# Tuning a nanobody against a rhodanese-like protein

The target is a rhodanese-like domain-containing protein from a Saprospiraceae bacterium, possibly just one domain of it.

Target sequence: MKIFNPTVISFLLLSFFACNQASNAQEFVKDVATQLKKEPGTIVDVRTSEEWNSGHHTKAIHADWLSDDFRKKAATWDKNKTYYLHCAAGGRSSDAVEYMKKNGFKKVYNLGGYDGIKNLK

The site combines a loop bearing Trp65, Leu66 and Ser67 with helical residues including Glu51, Arg71, Asp95 and Tyr99.

Starting nanobody, numbered sequentially rather than by an antibody scheme: QVQLVESGGGLVQVGGSLRLSCVVSGSISRSYIIGWYRQAPGKRREMVADIFSDGEGFYAGSVKGRFTISRDNAKKTSYLQMNNVKPEDTGVYYCRLTSRDIYWGQGTQVTVSS

Here is the predicted structure of the unmutated complex.
Amino acid sequence: MKIFNPTVISFLLLSFFACNQASNAQEFVKDVATQLKKEPGTIVDVRTSEEWNSGHHTKAIHADWLSDDFRKKAATWDKNKTYYLHCAAGGRSSDAVEYMKKNGFKKVYNLGGYDGIKNLK
Amino acid sequence: QVQLVESGGGLVQVGGSLRLSCVVSGSISRSYIIGWYRQAPGKRREMVADIFSDGEGFYAGSVKGRFTISRDNAKKTSYLQMNNVKPEDTGVYYCRLTSRDIYWGQGTQVTVSS
């Protein structure tokens, strides 16, 4: 027979519990097709290799944010060119955009998640 | 399931030092980033520092030169050494783990008193 403790009167934790999202809310590009026409640039997929191999945009280049791959590749990029970053949902790309801006990149934008751009021509 | 537990918060005098710790448990990806964010009363949560799996740190301008982030990969632990603290460093400090998903700790209070 299990030893048991009916203990834990879970409080419904505080009503502000739902707020585990990062508060550094970086805006995503609202109309990707229009923005890319207005300002052409490099699309960078910052997802893992596994995610990239499962499917990626044909015009994107790959630079894995979680590994040293992104930082090694970005060190070779022209900081005056325009870059459009995306990941699966926009969180990793938000972090990568901030990294690039702090490292002197002039024009860096967040496209958000892959599902929103996978059919982009 | 991934869990993050912060510790080391408390009261510290202006100009003093404090060290925060974040222990990660559960199943995570091969590479992951641990970071520290903070939220002062009435303000948005802001990035303080991130540290990559290879030990490279990345800092907010407001803390560069005063704070040092480090990690022990074997212990799945990150440390934030806070030196020369200022009143504006007061807030709740959250550990954040970035893998394919993002995870947050519960936060630890740091109060800088004069």
């Amino acid at each position: 027979m299990k030893i048991f403790n009916p203990t834990v009167i879970s409080f419904l934790l505080l009503s502000f519990f739902a707020c585990n999202q990062a508060s550094n809310a970086q805006e995503f590009v609202k109309d990707v097709a229009t923005q890319l026409k207005k300002e052409p640039g490099t699309i960078v997929d910052v997802r893992t290799s596994e995610e990239w191999n499962s499917g990626h945009h044909t015009k994107a280049i790959h630079a894995d944010w979680l590994s040293d791959d992104f930082r090694k590749k970005a060190a070779t990029w022209d900081k005056n060119k325009t870059y459009y970053l995306h990941c699966a949902a926009g969180g990793r790309s938000s972090d990568a955009v901030e990294y690039m801006k702090k490292n002197g990149f002039k024009k860096v934008y967040n496209l958000g998640g892959y599902d929103g751009i996978k059919n982009l021509k | 399931q991934v869990q993050l537990v912060e510790s080391g918060g408390g009261l510290v005098q202006v100009g003093g030092s404090l060290r925060l710790s974040c222990v990660v448990s559960g199943s995570i990806s091969r590479s992951y980033i641990i970071g520290w964010y903070r939220q002062a009363p009435g303000k948005r949560r802001e990035m303080v520092a991130d540290i990559f799996s290879d030990g490279e740190g990345f800092y907010a301008g407001s803390v560069k030169g005063r704070f040092t982030i480090s990690r022990d990969n074997a212990k799945k632990t990150s440390y934030l050494q806070m030196n020369n603290v200022k009143p504006e460093d007061t807030g709740v400090y959250y550990c954040r783990l970035t893998s394919r998903d993002i995870y947050w700790g519960q936060g630890t209070q740091v109060t800088v008193s004069s």

All structures and binding outcomes here came from prediction, and none was measured. Each round mutated the working design, meaning the best binder up to then.

## CDR3 and its neighbours

Round 1 put isoleucine in place of Ser29, aspartate in place of Glu56, leucine in place of Thr98 and lysine in place of Arg100. Bearing these, the binder was predicted to bind far less strongly. No reliable pose emerged. Glu56 and Arg100 had formed salt bridges with the target's Arg71 and Glu51, and shorter replacements may have reached poorly, though no mutation was isolated.

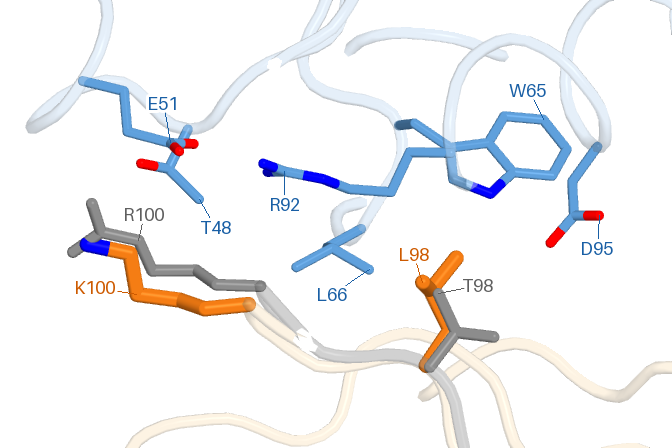
Leu98 and Lys100 overlaid on the earlier pose near the target's Glu51, Leu66 and Asp95, with old side chains gray, new ones orange and target residues blue. Dashes in these pictures mark polar contacts in a single prediction; a bond that most other predictions lack is treated as absent in the text.

Round 2 tried valine in place of Thr98 alone. Predicted affinity fell sharply. Thr98 had only grazed the target's Leu66, Arg92 and Asp95, so its contacts do not explain why trading a hydroxyl for a methyl left no dependable pose.

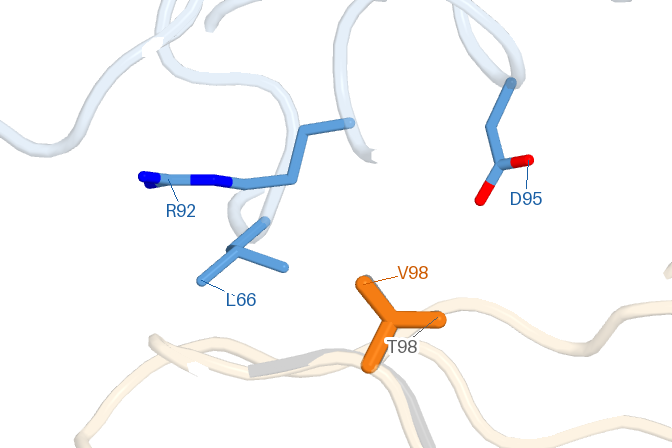
Valine in place of Thr98, overlaid on the earlier pose by the target's Leu66, Arg92 and Asp95.

Round 3 brought valine in place of Ile33, glutamate in place of Asp54, leucine in place of Arg96 and methionine in place of Arg100. With these, modelled binding weakened. The binder docked differently: Val33 met the target's Lys73 instead of Trp65 and Leu66, Glu54 paired with Lys72, and Met100 reached Asp78 and Lys81. Losing the arginines' salt bridges to the target's Asp95 and Glu51 plausibly unseated it.

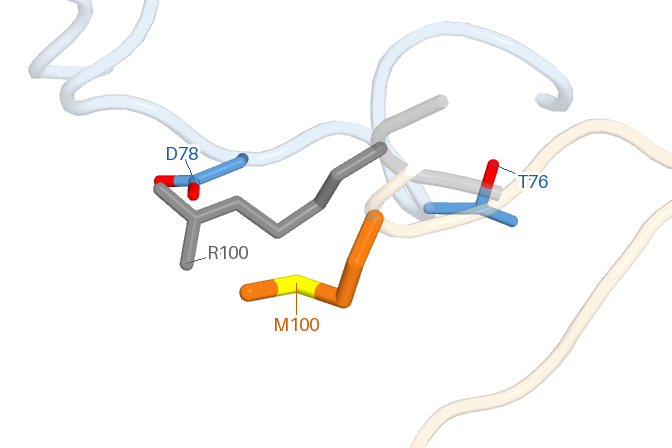
Methionine in place of Arg100 near the target's Thr76 and Asp78, with the old binder overlaid on the new pose.

## CDR2 and the Arg71 patch

Round 4 placed phenylalanine instead of Glu56 and tyrosine instead of Arg96. One would expect this variant to bind far more weakly than the working design. Neither ring could replace the lost charge pairing with the target's Arg71 or Asp95, and the complex became uncertain.

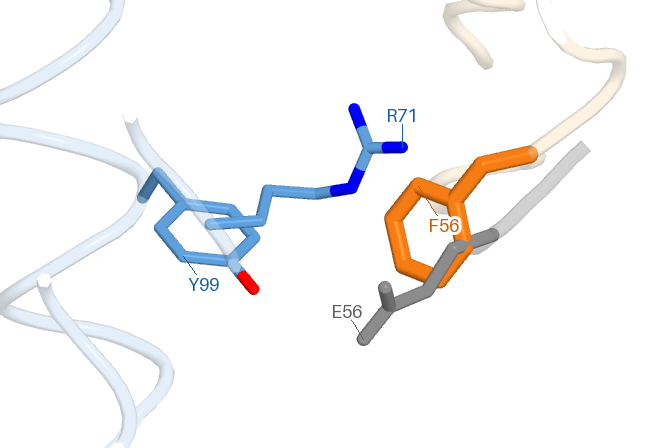
Phenylalanine in place of Glu56, with the target's Arg71 and Tyr99.

Round 5 tested valine in place of Phe52. This was predicted to leave the binder much less able to bind, with no trustworthy pose. The CDR2 ring had rested against the target's Trp65 and Arg71, natural partners for an aromatic face. Valine was probably too small to span them.

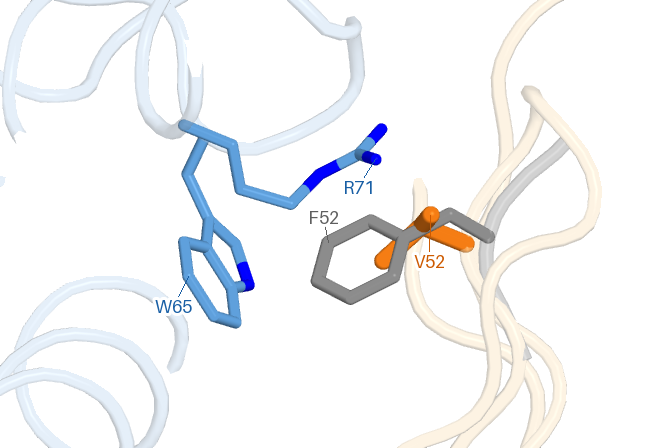
Valine in place of Phe52, overlaid on the earlier pose beside the target's Trp65 and Arg71.

Round 6 combined glycine in place of Phe52 with leucine in place of Asp54. Carrying both, the binder was computed to bind far less strongly, and its placement was unclear. Leucine removed a like charge near the target's Asp68 but also a salt bridge to Arg71. Losing the ring may have been damaging enough by itself.

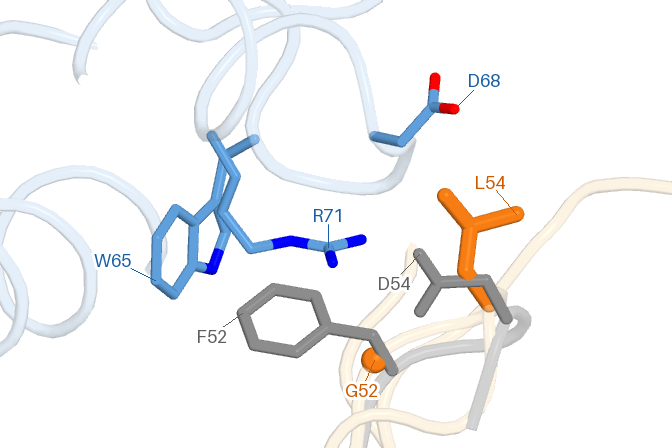
Gly52 and Leu54 overlaid on the earlier pose near the target's Trp65, Asp68 and Arg71.

Round 7 introduced leucine in place of Glu56, valine in place of Tyr59, arginine in place of Ser99 and lysine in place of Arg100. Predicted affinity dropped steeply. Two salt-bridging residues changed, and Arg99 added positive charge where serine had skimmed the target's Arg92. Without a credible pose, these causes could not be separated.

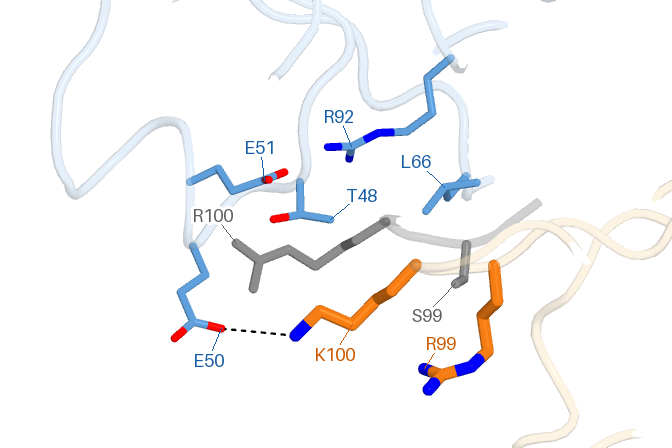
Lys100 and Arg99 with the target's Glu50, Glu51, Leu66 and Arg92.

## CDR1 and the edges of the site

Round 8 used arginine in place of Ser29, threonine in place of Tyr32, proline in place of Ile33 and glycine in place of Tyr59. With these, predicted binding declined. Arg29 gained salt bridges to the target's Glu50 and Asp64, and Pro33 still touched Trp65 and Leu66. However, the binder's Ser31 and Glu56 lost packing, and its Asp50 approached the target's like-charged Asp95, perhaps outweighing the gains.

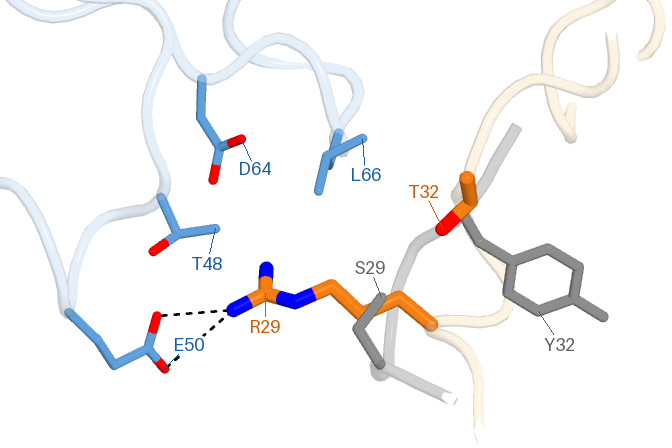
Arg29 and Thr32 with the target's Thr48, Glu50, Asp64 and Leu66.

Round 9 had phenylalanine in place of Ser29, histidine in place of Tyr32, aspartate in place of Glu56 and isoleucine in place of Phe58. One would expect about equally tight binding, and the working design stayed. Asp56 kept the bridge to the target's Arg71, so the shorter acid could reach. Phe29 gained packing on the target's Thr48 and Glu50, while Ile58 kept Tyr99 but lost Lys102. The binder's Arg100 also lost its salt bridge, so gains and losses may have cancelled.

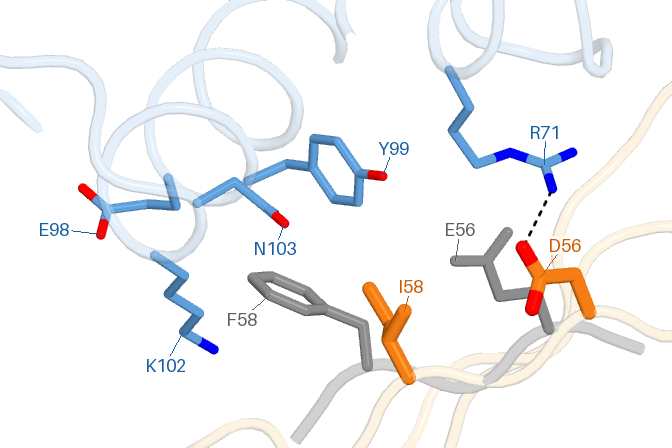
Ile58 and Asp56 with the target's Arg71, Tyr99 and Lys102.

## Charged contacts across the loops

Round 10 paired tyrosine in place of Arg96 with lysine in place of Arg100. The pair was predicted to leave the binder far less able to bind, with no settled pose. Lysine preserved a positive charge for the target's Glu51, but tyrosine offered none to Asp95.

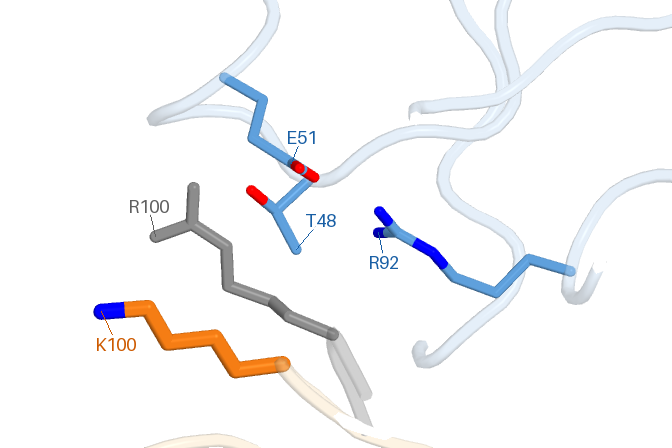
Lysine in place of Arg100, overlaid on the earlier pose near the target's Thr48, Glu51 and Arg92.

Round 11 put tyrosine in place of Arg30 and histidine in place of Arg96. So altered, the binder was expected to bind much less strongly, and docking was unreliable. The arginines had paired with the target's Glu50 and Asp95. Histidine, shorter and mostly neutral, was probably a poor stand-in.

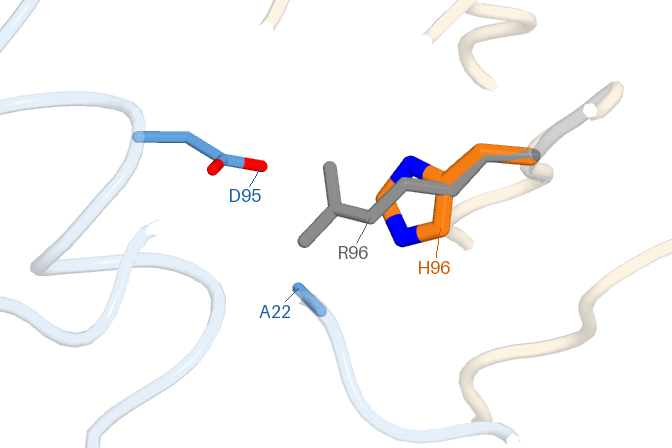
Histidine in place of Arg96, overlaid on the earlier pose near the target's Ala22 and Asp95.

Round 12 tried arginine in place of Ser31. Predicted affinity stayed about the same, and the mutation was not kept. Serine had packed against the target's Leu66, whereas arginine merely brushed Asp64, Leu66 and Ser67 without forming a salt bridge. New contact between the binder's Phe52 and the target's Tyr99 may have compensated.

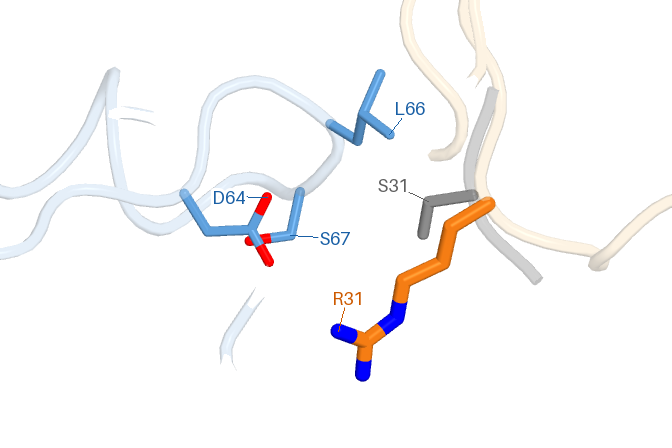
Arginine in place of Ser31, with the target's Asp64, Leu66 and Ser67.

Round 13 installed tyrosine in place of Glu56, Arg100 and Ile102, plus leucine in place of Arg96. With these, computed binding weakened greatly, leaving no convincing pose. The partners for the target's Arg71, Glu51 and Asp95 at those positions all lost their charge, and a ring may have crowded the spot where Ile102 had lain against the target's Gly91.

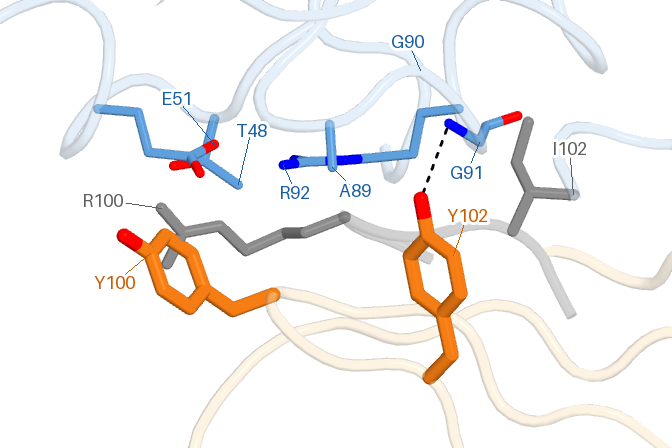
Tyr100 and Tyr102 with the target's Glu51, Gly91 and Arg92.

## Around Leu66, Tyr99 and Asp95

Round 14 tested leucine in place of Ser31. One would expect this variant to bind more tightly, and it became the working design. This CDR1 position now packed against the target's Ser67 rather than Leu66. A medium-sized nonpolar side chain presumably covered that loop better than either small serine or long, charged arginine.

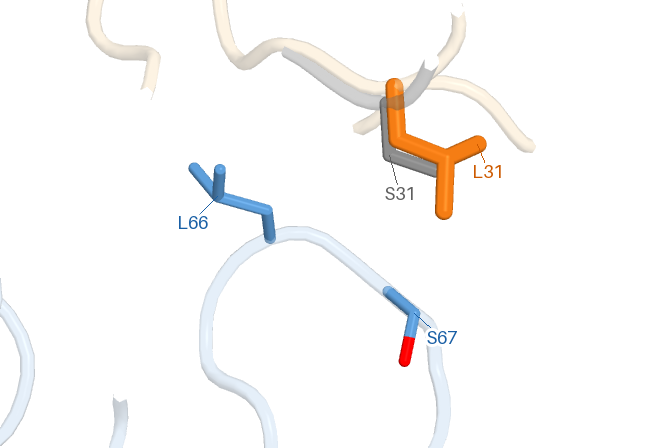
Leucine in place of Ser31 by the target's Leu66 and Ser67, with the old binder overlaid on the new pose.

Round 15 added alanine in place of Ser53 and leucine in place of Phe58. These were predicted to leave the binder better able to bind, and both were carried forward. Position 53 made no consistent contact either way, while Leu58 kept the target's Tyr99 and gave up Lys102. The pose shifted, but the contacts alone do not explain the gain.

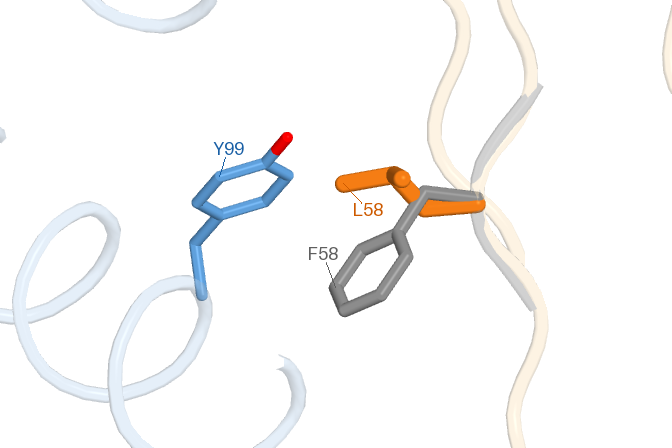
Leucine in place of Phe58 by the target's Tyr99, with the old binder overlaid on the new pose.

Round 16 brought proline in place of Ser29, isoleucine in place of Leu31, valine in place of Glu56 and valine in place of Thr98. Bearing these, the binder was predicted to bind more strongly, and all were kept. The pose shifted again, with Ile31 touching both Leu66 and Ser67 on the target. Val56 packed against the target's Arg71 without a salt bridge, Pro29 made no lasting contact, and Val98 remained marginal. No single mutation earned the credit, but Val98, so costly in round 2, was tolerated in this setting.

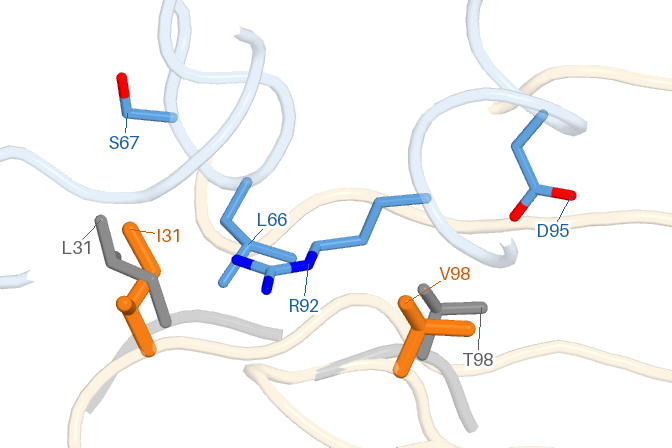
Ile31 and Val98 with the target's Leu66, Ser67, Arg92 and Asp95.

Round 17 tried histidine in place of Arg96 and leucine in place of Ser99. Predicted affinity plunged, and no pose could be trusted. Ser99 had only skimmed the target's Leu66 and Arg92, making the lost pairing with Asp95 the likelier cause.

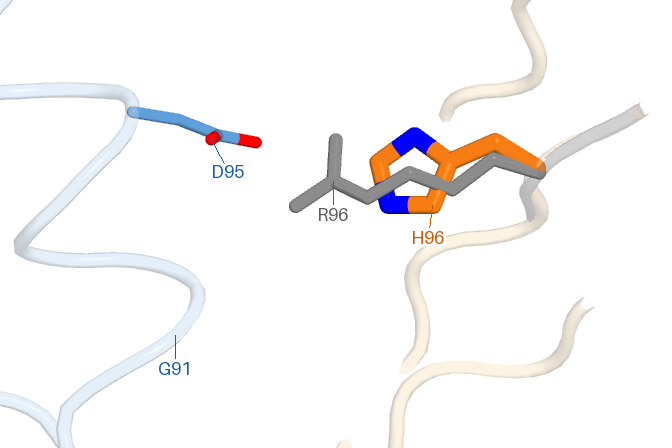
Histidine in place of Arg96, overlaid on the earlier pose near the target's Gly91 and Asp95.

## The whole interface

The best design came from round 16, with a confidently modelled interface and far stronger predicted binding than the start. It carried Pro29, Ile31, Ala53, Val56, Leu58 and Val98.

Final sequence: QVQLVESGGGLVQVGGSLRLSCVVSGSIPRIYIIGWYRQAPGKRREMVADIFADGVGLYAGSVKGRFTISRDNAKKTSYLQMNNVKPEDTGVYYCRLVSRDIYWGQGTQVTVSS

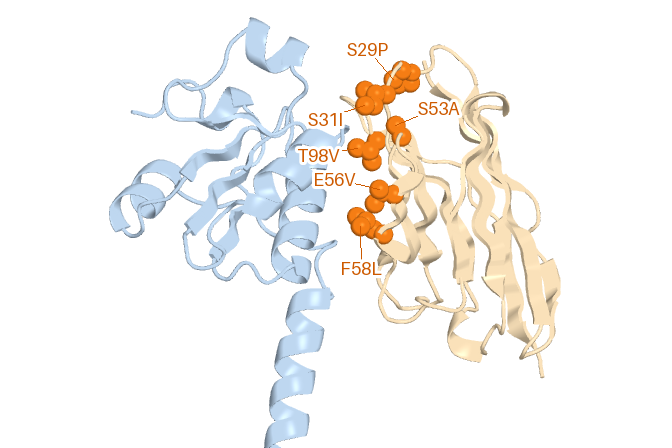
The final complex, with the target pale blue, the binder pale orange and side chains that differ from the start as orange spheres.

The predictions favor a binder with an aromatic ring at position 52 against the target's Trp65 and Arg71, and arginines at 96 and 100 facing the target's Asp95 and Glu51. Every variant replacing either arginine fared worse, although neither was changed alone. The binder's Asp54 supplied a salt bridge to the target's Arg71, while the acid at 56 was dispensable in the final setting.

Around these, the predictions favor branched nonpolar side chains: at 31 and 33 over the target's Trp65–Ser67 loop, at 56 against Arg71, at 58 against Tyr99 and at 102 against Gly91. They argue against shrinking the binder's Phe52, neutralizing its CDR3 arginines, or assuming that a lightly touching position such as 98 can be changed freely.